Researcher: The target is Gp1.3, with this sequence: MKINAENFECLRESKLKRKVYEDLVKEATFVRVSPKSTVCVVTDHNSFEVIGTSSVYKVENFNDEIGRDTALSQALDSFIKFLAYSGELSDVLENI

The starting minibinder is: MTEFEFLYNTNPDIRRRIDAIAEAIESGEDANRLIAPLLDFPTDSEFQDGLVEFYQRVAREARQ

Predicted complex (target, then binder):
Amino acid sequence: MKINAENFECLRESKLKRKVYEDLVKEATFVRVSPKSTVCVVTDHNSFEVIGTSSVYKVENFNDEIGRDTALSQALDSFIKFLAYSGELSDVLENI
Amino acid sequence: MTEFEFLYNTNPDIRRRIDAIAEAIESGEDANRLIAPLLDFPTDSEFQDGLVEFYQRVAREARQ
Repeated sequence: MKINAENFECLRESKLKRKVYEDLVKEATFVRVSPKSTVCVVTDHNSFEVIGTSSVYKVENFNDEIGRDTALSQALDSFIKFLAYSGELSDVLENI
Repeated sequence: MTEFEFLYNTNPDIRRRIDAIAEAIESGEDANRLIAPLLDFPTDSEFQDGLVEFYQRVAREARQ
């Protein structure tokens, strides 16, 4: 799924996540895997993948937009941590 | 006071880690592995943005 960054709170509220998404993420894919749960797969330009998830305790609290935003935010947190351990995060930090 | 400044001033472990990052940048050493553990702290986008601004400032000053 192509996403519009302005529709995601995590991309509006975090300069770091926005920069990582814009420069390093090739695709973000969303799947509703149950009545309460959303999965986001973030793929970079080298086919590396990270996964984020979102779940609600009560089904009546489920919201499609919040579920996708939370799942994307988790996936990007994981990707940023990977970038740090692989030696790639400092270049991103310098160019925000 | 920003969240970054608050945590720096009130959490000795965060302060020690941030000081080590600054020292690595000033010495021309790789800071990536020092940054990674800070990403495990229960922090939010305000802390992360503060870390970005801190990194950029120290890196800029080290070039002078």

Modeller: All structures and outcomes here are computed from predicted models of the interface, rather than measured.

Researcher: The first trial changes the binder's aspartate 49 to asparagine. Asp49 rests against target Lys15 and hydrogen-bonds to its backbone. Explain what this does to binding.

Modeller: It enhances predicted binding, and the variant becomes the current lead. Asn49 bonds to the backbone of both Glu13 and Lys15 on the target. Binder Ser45 also gains contact with that glutamate, and binder Gln48 bonds to target Ser14. An amide can donate hydrogen bonds as well as accept them, which probably suits this stretch of backbone.

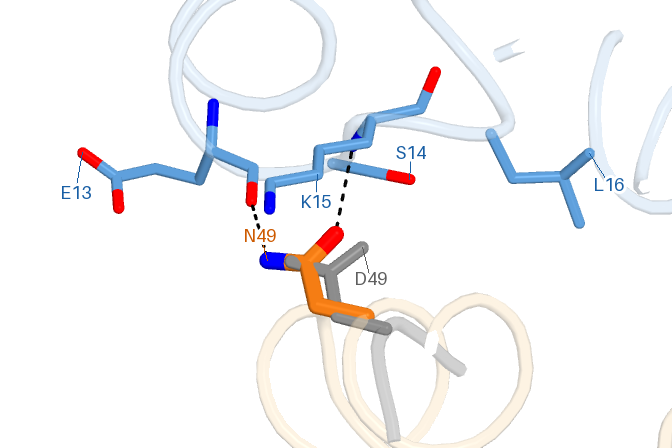
Aspartate 49 to asparagine, with the old side chain gray, the new one orange, and target Glu13 through Leu16 blue. In every panel, a dashed line is a polar contact in that particular model; the text goes by what most predictions agree on, which may be fewer bonds.

Researcher: Binder Gln56 hydrogen-bonds to the backbone of target Leu93 and Ile96. Does changing glutamine 56 to tyrosine give a tighter hold?

Modeller: Seemingly not; the predicted grip loosens greatly. Tyr56 only grazes target Leu93, Glu94 and Ile96. The ring apparently cannot reproduce the amide's backbone bonds.

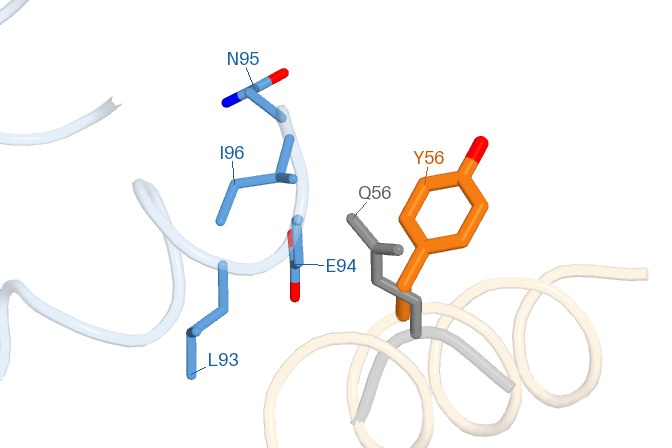
Glutamine 56 to tyrosine, beside target Leu93 through Ile96.

Researcher: Binder Asn32 lies against target Ala84 and Gly87, bonding to the backbone of Gly87, Leu89 and Ser90 and to Ser90's side chain. How does asparagine 32 to lysine affect recognition?

Modeller: Predicted recognition looks essentially the same, so the current lead stays. Lys32 keeps only a contact with target Gly87. Elsewhere, binder Ile35 meets target Ser90 and binder Gln48 meets target Leu16, which may offset the lost bonds.

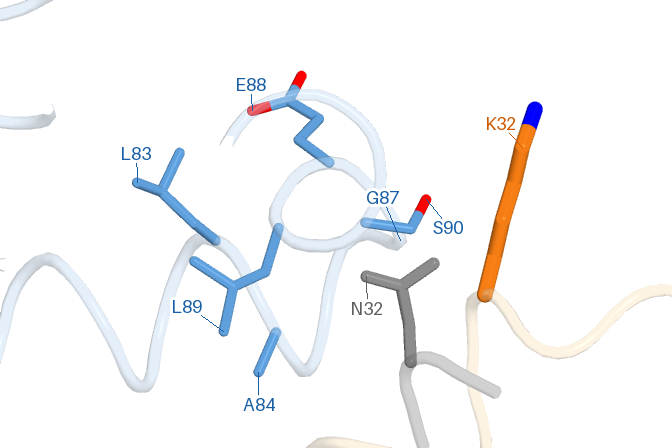
Asparagine 32 to lysine, near target Ala84, Gly87, Leu89 and Ser90.

Researcher: Returning to binder Gln56 and its bonds to target Leu93 and Ile96, what does glutamine 56 to methionine do?

Modeller: It severely impairs modelled binding. Met56 leans on target Glu94 but makes neither backbone bond. Methionine is about as long as glutamine, so the amide seems to be what matters.

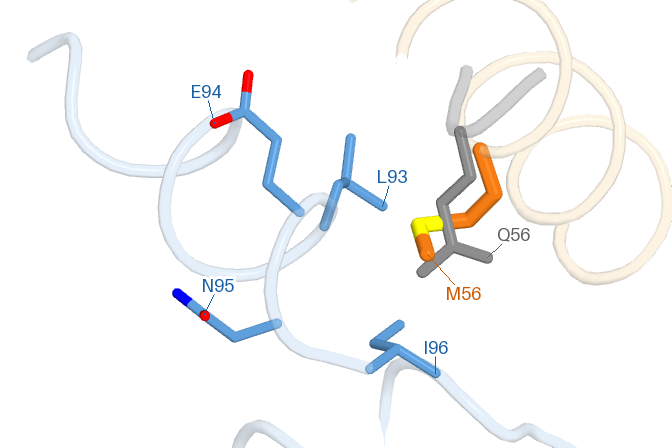
Glutamine 56 to methionine, beside target Leu93 through Ile96.

Researcher: Glu26, in the binder's second helix, has no lasting contact with the target. Does the glutamate 26 to arginine variant hold on more tightly?

Modeller: Seemingly yes, by prediction, and the edit joins the current lead. Arg26 has no lasting target contact either, so contacts do not explain the gain. The charge reversal might act at longer range or within the binder.

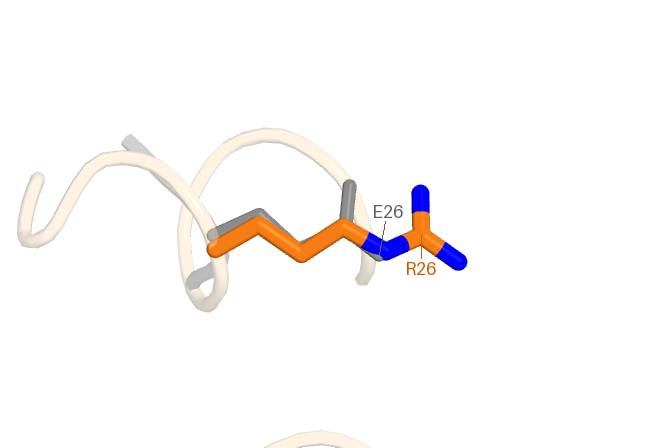
Glutamate 26 to arginine, with no target residue close enough to show.

Researcher: Leu39, in the binder's third helix, sits against target Ile80 and Lys81. Help me understand how leucine 39 to lysine affects recognition.

Modeller: Predicted recognition suffers badly, and the binder cannot be placed reliably on the target. A positive charge is plausibly unwelcome beside a hydrophobic isoleucine and another lysine.

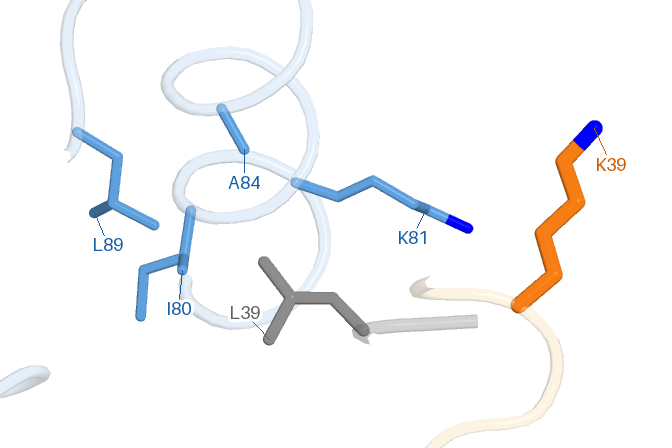
Leucine 39 to lysine, overlaid on the earlier design's pose near target Ile80, Lys81, Ala84 and Leu89.

Researcher: Binder Asn49 bridges the backbone of target Glu13 and Lys15 and rests on that lysine. Explain what asparagine 49 to tryptophan does.

Modeller: It sharply impairs predicted binding. Trp49 lies against target Lys15 and Leu16 without the backbone bonds, and binder Gln48 loses its bond to target Ser14. Gains elsewhere, including a salt bridge from binder Arg63 to target Glu94, apparently cannot compensate.

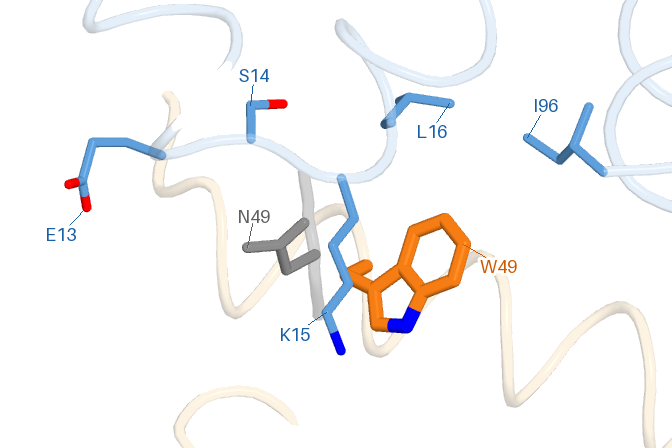
Asparagine 49 to tryptophan, with target Glu13 through Leu16 and Ile96.

Researcher: At that same backbone bridge, does the binder hold more tightly with asparagine 49 to histidine?

Modeller: Seemingly not; its modelled grip is far looser. His49 finds no steady partner, and binder Ser45 and Gln48 lose their contacts with the target's Glu13 and Ser14 segment. Histidine can form hydrogen bonds, but its ring probably presents them at unsuitable angles.

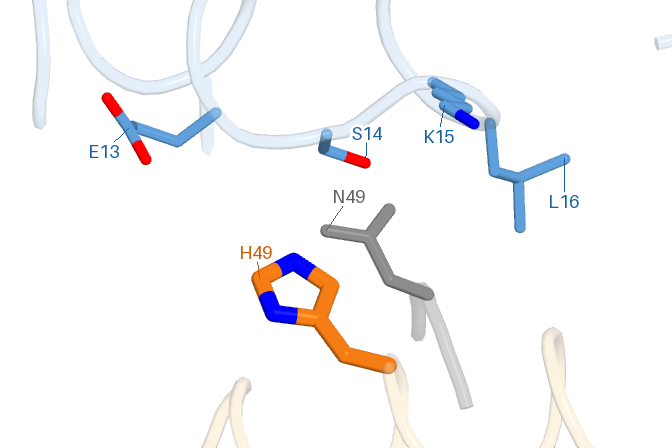
Asparagine 49 to histidine, beside target Glu13 through Leu16.

Researcher: The next trial pairs isoleucine 35 to leucine with asparagine 49 to arginine. Binder Ile35 just brushes target Leu89 and Leu93, while Asn49 makes its backbone bridge. What happens to recognition?

Modeller: It suffers greatly in the prediction. Leu35 settles against both target leucines. Arg49 forms a salt bridge and a backbone bond with target Glu13 but leaves Lys15, and binder Gln48 loses a bond to target Asp77. Arginine may be too long here, although this trial cannot separate the edits.

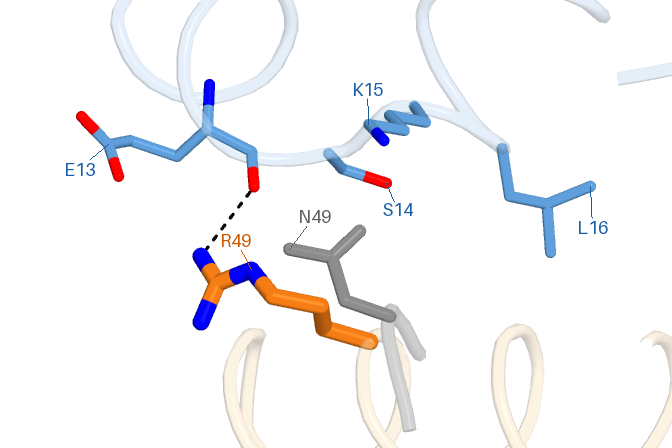
Asparagine 49 to arginine, beside target Glu13 through Leu16.

Researcher: Binder Ala36 nestles against target Ala84 and Tyr85, and binder Val52 against target Ile96. Explain what alanine 36 to methionine and valine 52 to phenylalanine do together.

Modeller: They heavily impair computed binding, leaving no trustworthy bound arrangement. Both add bulk where small side chains already reach the target, so crowding is a likely cause, from either edit or both.

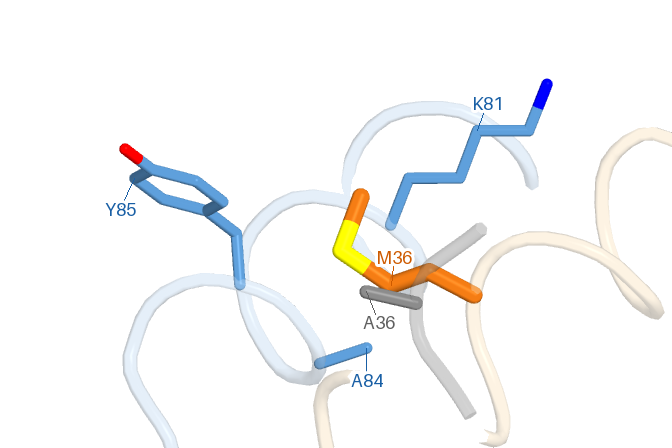
Alanine 36 to methionine, near target Lys81, Ala84 and Tyr85.

Researcher: Binder Arg33 skims target Ala84, and binder Pro37 skims target Tyr85. Does arginine 33 to phenylalanine with proline 37 to aspartate tighten the hold?

Modeller: Seemingly yes; the predicted grip improves, and both edits enter the current lead. Phe33 rests against target Tyr85, Asp37 has no steady target partner, and binder Leu39 loses contact with target Ile80. Aromatic packing may help, as may removing a proline from a helix, but neither edit is tested alone.

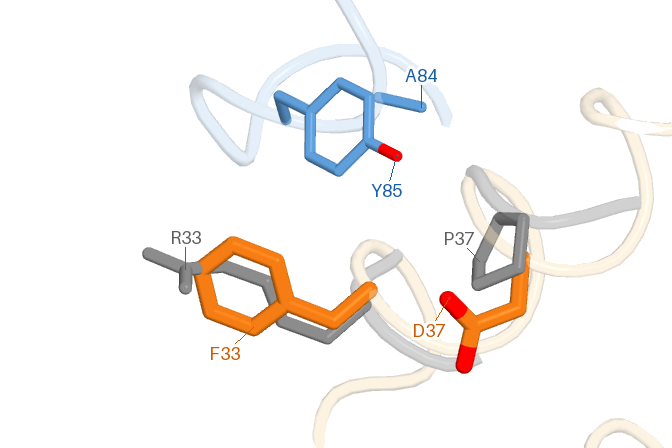
Arginine 33 to phenylalanine and proline 37 to aspartate, with target Ala84 and Tyr85.

Researcher: Binder Asn32 bonds to target Gly87, Leu89 and Ser90, while binder Asp40 forms a salt bridge with target Lys81. How does recognition respond to asparagine 32 to glutamine plus aspartate 40 to asparagine?

Modeller: Modelled recognition suffers badly. Gln32 bonds to the target backbone from Gly87 through Ser90 but loses the serine's side chain, and binder Ala36 parts from target Ala84. Asn40 keeps just a hydrogen bond to target Lys81. Either the extra length at 32 or the missing charge at 40 could be responsible.

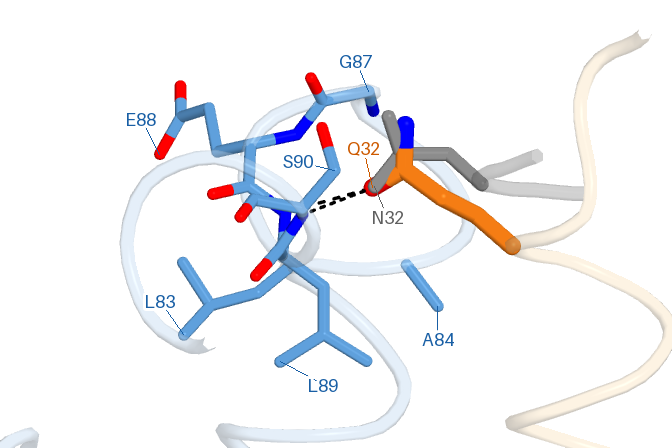
Asparagine 32 to glutamine, near target Ala84 and Gly87 through Ser90.

Researcher: Starting from those same Asn32 contacts, explain what asparagine 32 to glutamate does alone.

Modeller: It greatly impairs predicted binding. Glu32 still bonds to target Leu89 and Ser90 but no longer to Gly87, and binder Ala36 again leaves target Ala84. Lost bonds alone are a poor explanation, since lysine gives them all up without evident cost. A negative charge near target Glu88 and the backbone carbonyls may be unfavourable.

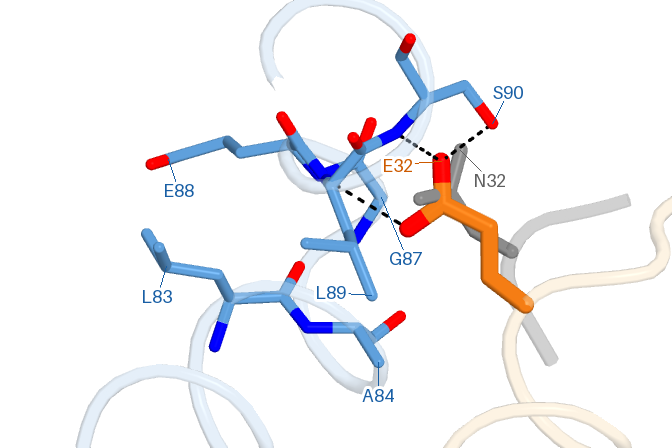
Asparagine 32 to glutamate, near target Ala84 and Gly87 through Ser90.

Researcher: Binder Gln48 hydrogen-bonds to target Ser14 and Asp77 and touches Lys17. Does the glutamine 48 to tyrosine variant hold on more tightly?

Modeller: Seemingly not; its computed grip loosens. Tyr48 lies against target Leu16, Lys17 and Ile80 and keeps the Asp77 bond, but loses Ser14. Linking the two polar partners may be worth more than added packing.

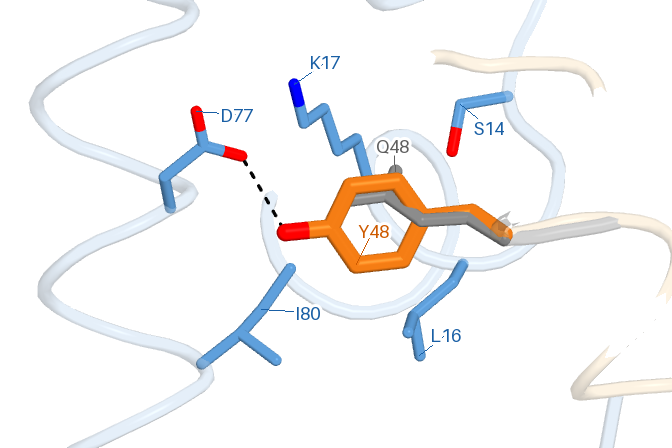
Glutamine 48 to tyrosine, among target Ser14, Leu16, Lys17, Asp77 and Ile80.

Researcher: Glu29, in a binder loop, has no steady target contact, and binder Asn49 still bridges target Glu13 and Lys15. How do glutamate 29 to asparagine and asparagine 49 to aspartate affect recognition?

Modeller: Predicted recognition suffers. Asn29 also lacks a steady partner, while Asp49 bonds to the backbone of target Lys15 and Leu16. Binder Gln48 loses its bond to target Ser14, and binder Asp40 its salt bridge to target Lys81. The first trial points to the return of aspartate as the likelier cause, though Asn29 may contribute.

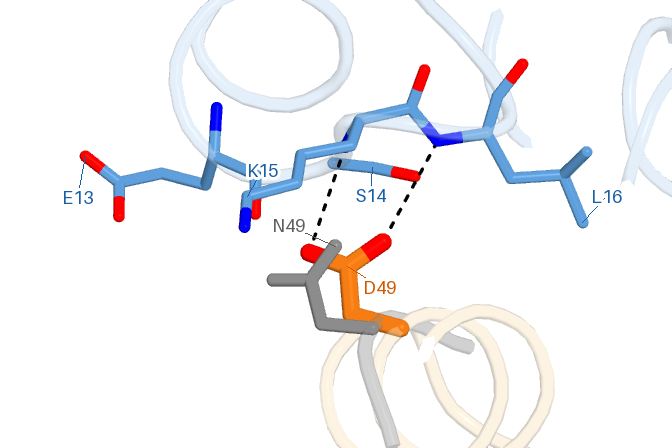
Asparagine 49 to aspartate, beside target Glu13 through Leu16.

Researcher: With binder Asn32 bonded to target Gly87, Leu89 and Ser90, what does asparagine 32 to aspartate do to binding?

Modeller: It strongly impairs predicted binding. Asp32 bonds to target Glu88, Leu89 and Ser90, but no longer to Gly87. Binder Ala36 loses target Ala84, and binder Gln48 its bond to target Asp77. With size nearly unchanged, negative charge is again a plausible cause.

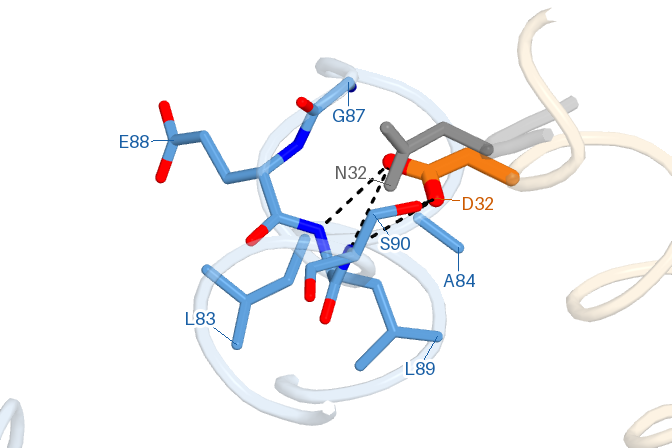
Asparagine 32 to aspartate, near target Ala84 and Gly87 through Ser90.

Researcher: Which design is best overall?

Modeller: The one carrying aspartate 49 to asparagine, glutamate 26 to arginine, arginine 33 to phenylalanine and proline 37 to aspartate. It is predicted to bind far better than the start, with a confidently modelled interface. Its sequence is: MTEFEFLYNTNPDIRRRIDAIAEAIRSGEDANFLIADLLDFPTDSEFQNGLVEFYQRVAREARQ

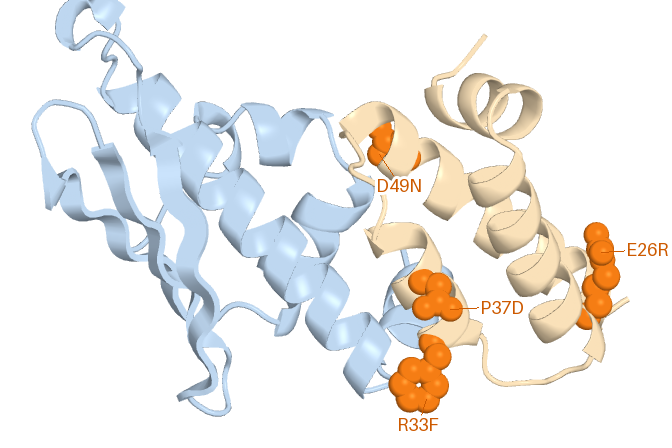
The final complex, with the target pale blue, the binder pale orange, and side chains that differ from the start as orange spheres.

Researcher: What does this target want from a binder?

Modeller: The predictions favour an interface carried by the binder's third and fourth helices, with amides of suitable length. On the fourth, Asn49 bonds to the backbone of target Glu13 and Lys15, Gln56 to that of target Leu93 and Ile96, and Gln48 links target Ser14 with Asp77. Binder Ser45, Val52 and Tyr55 supply packing around them.

On the third helix, they favour Asn32 against target Gly87 through Ser90, though lysine is tolerated, and probably a small Ala36 and an acidic Asp40 facing target Lys81. Binder Phe33, against target Tyr85, is favoured as a pair with Asp37, and Arg26 helps away from the interface.

They disfavour acids at binder position 32, lysine at 39, enlarging 36 and 52 together, and trading the amides at 48, 49 or 56 for rings or hydrophobic chains, even when new contacts appear.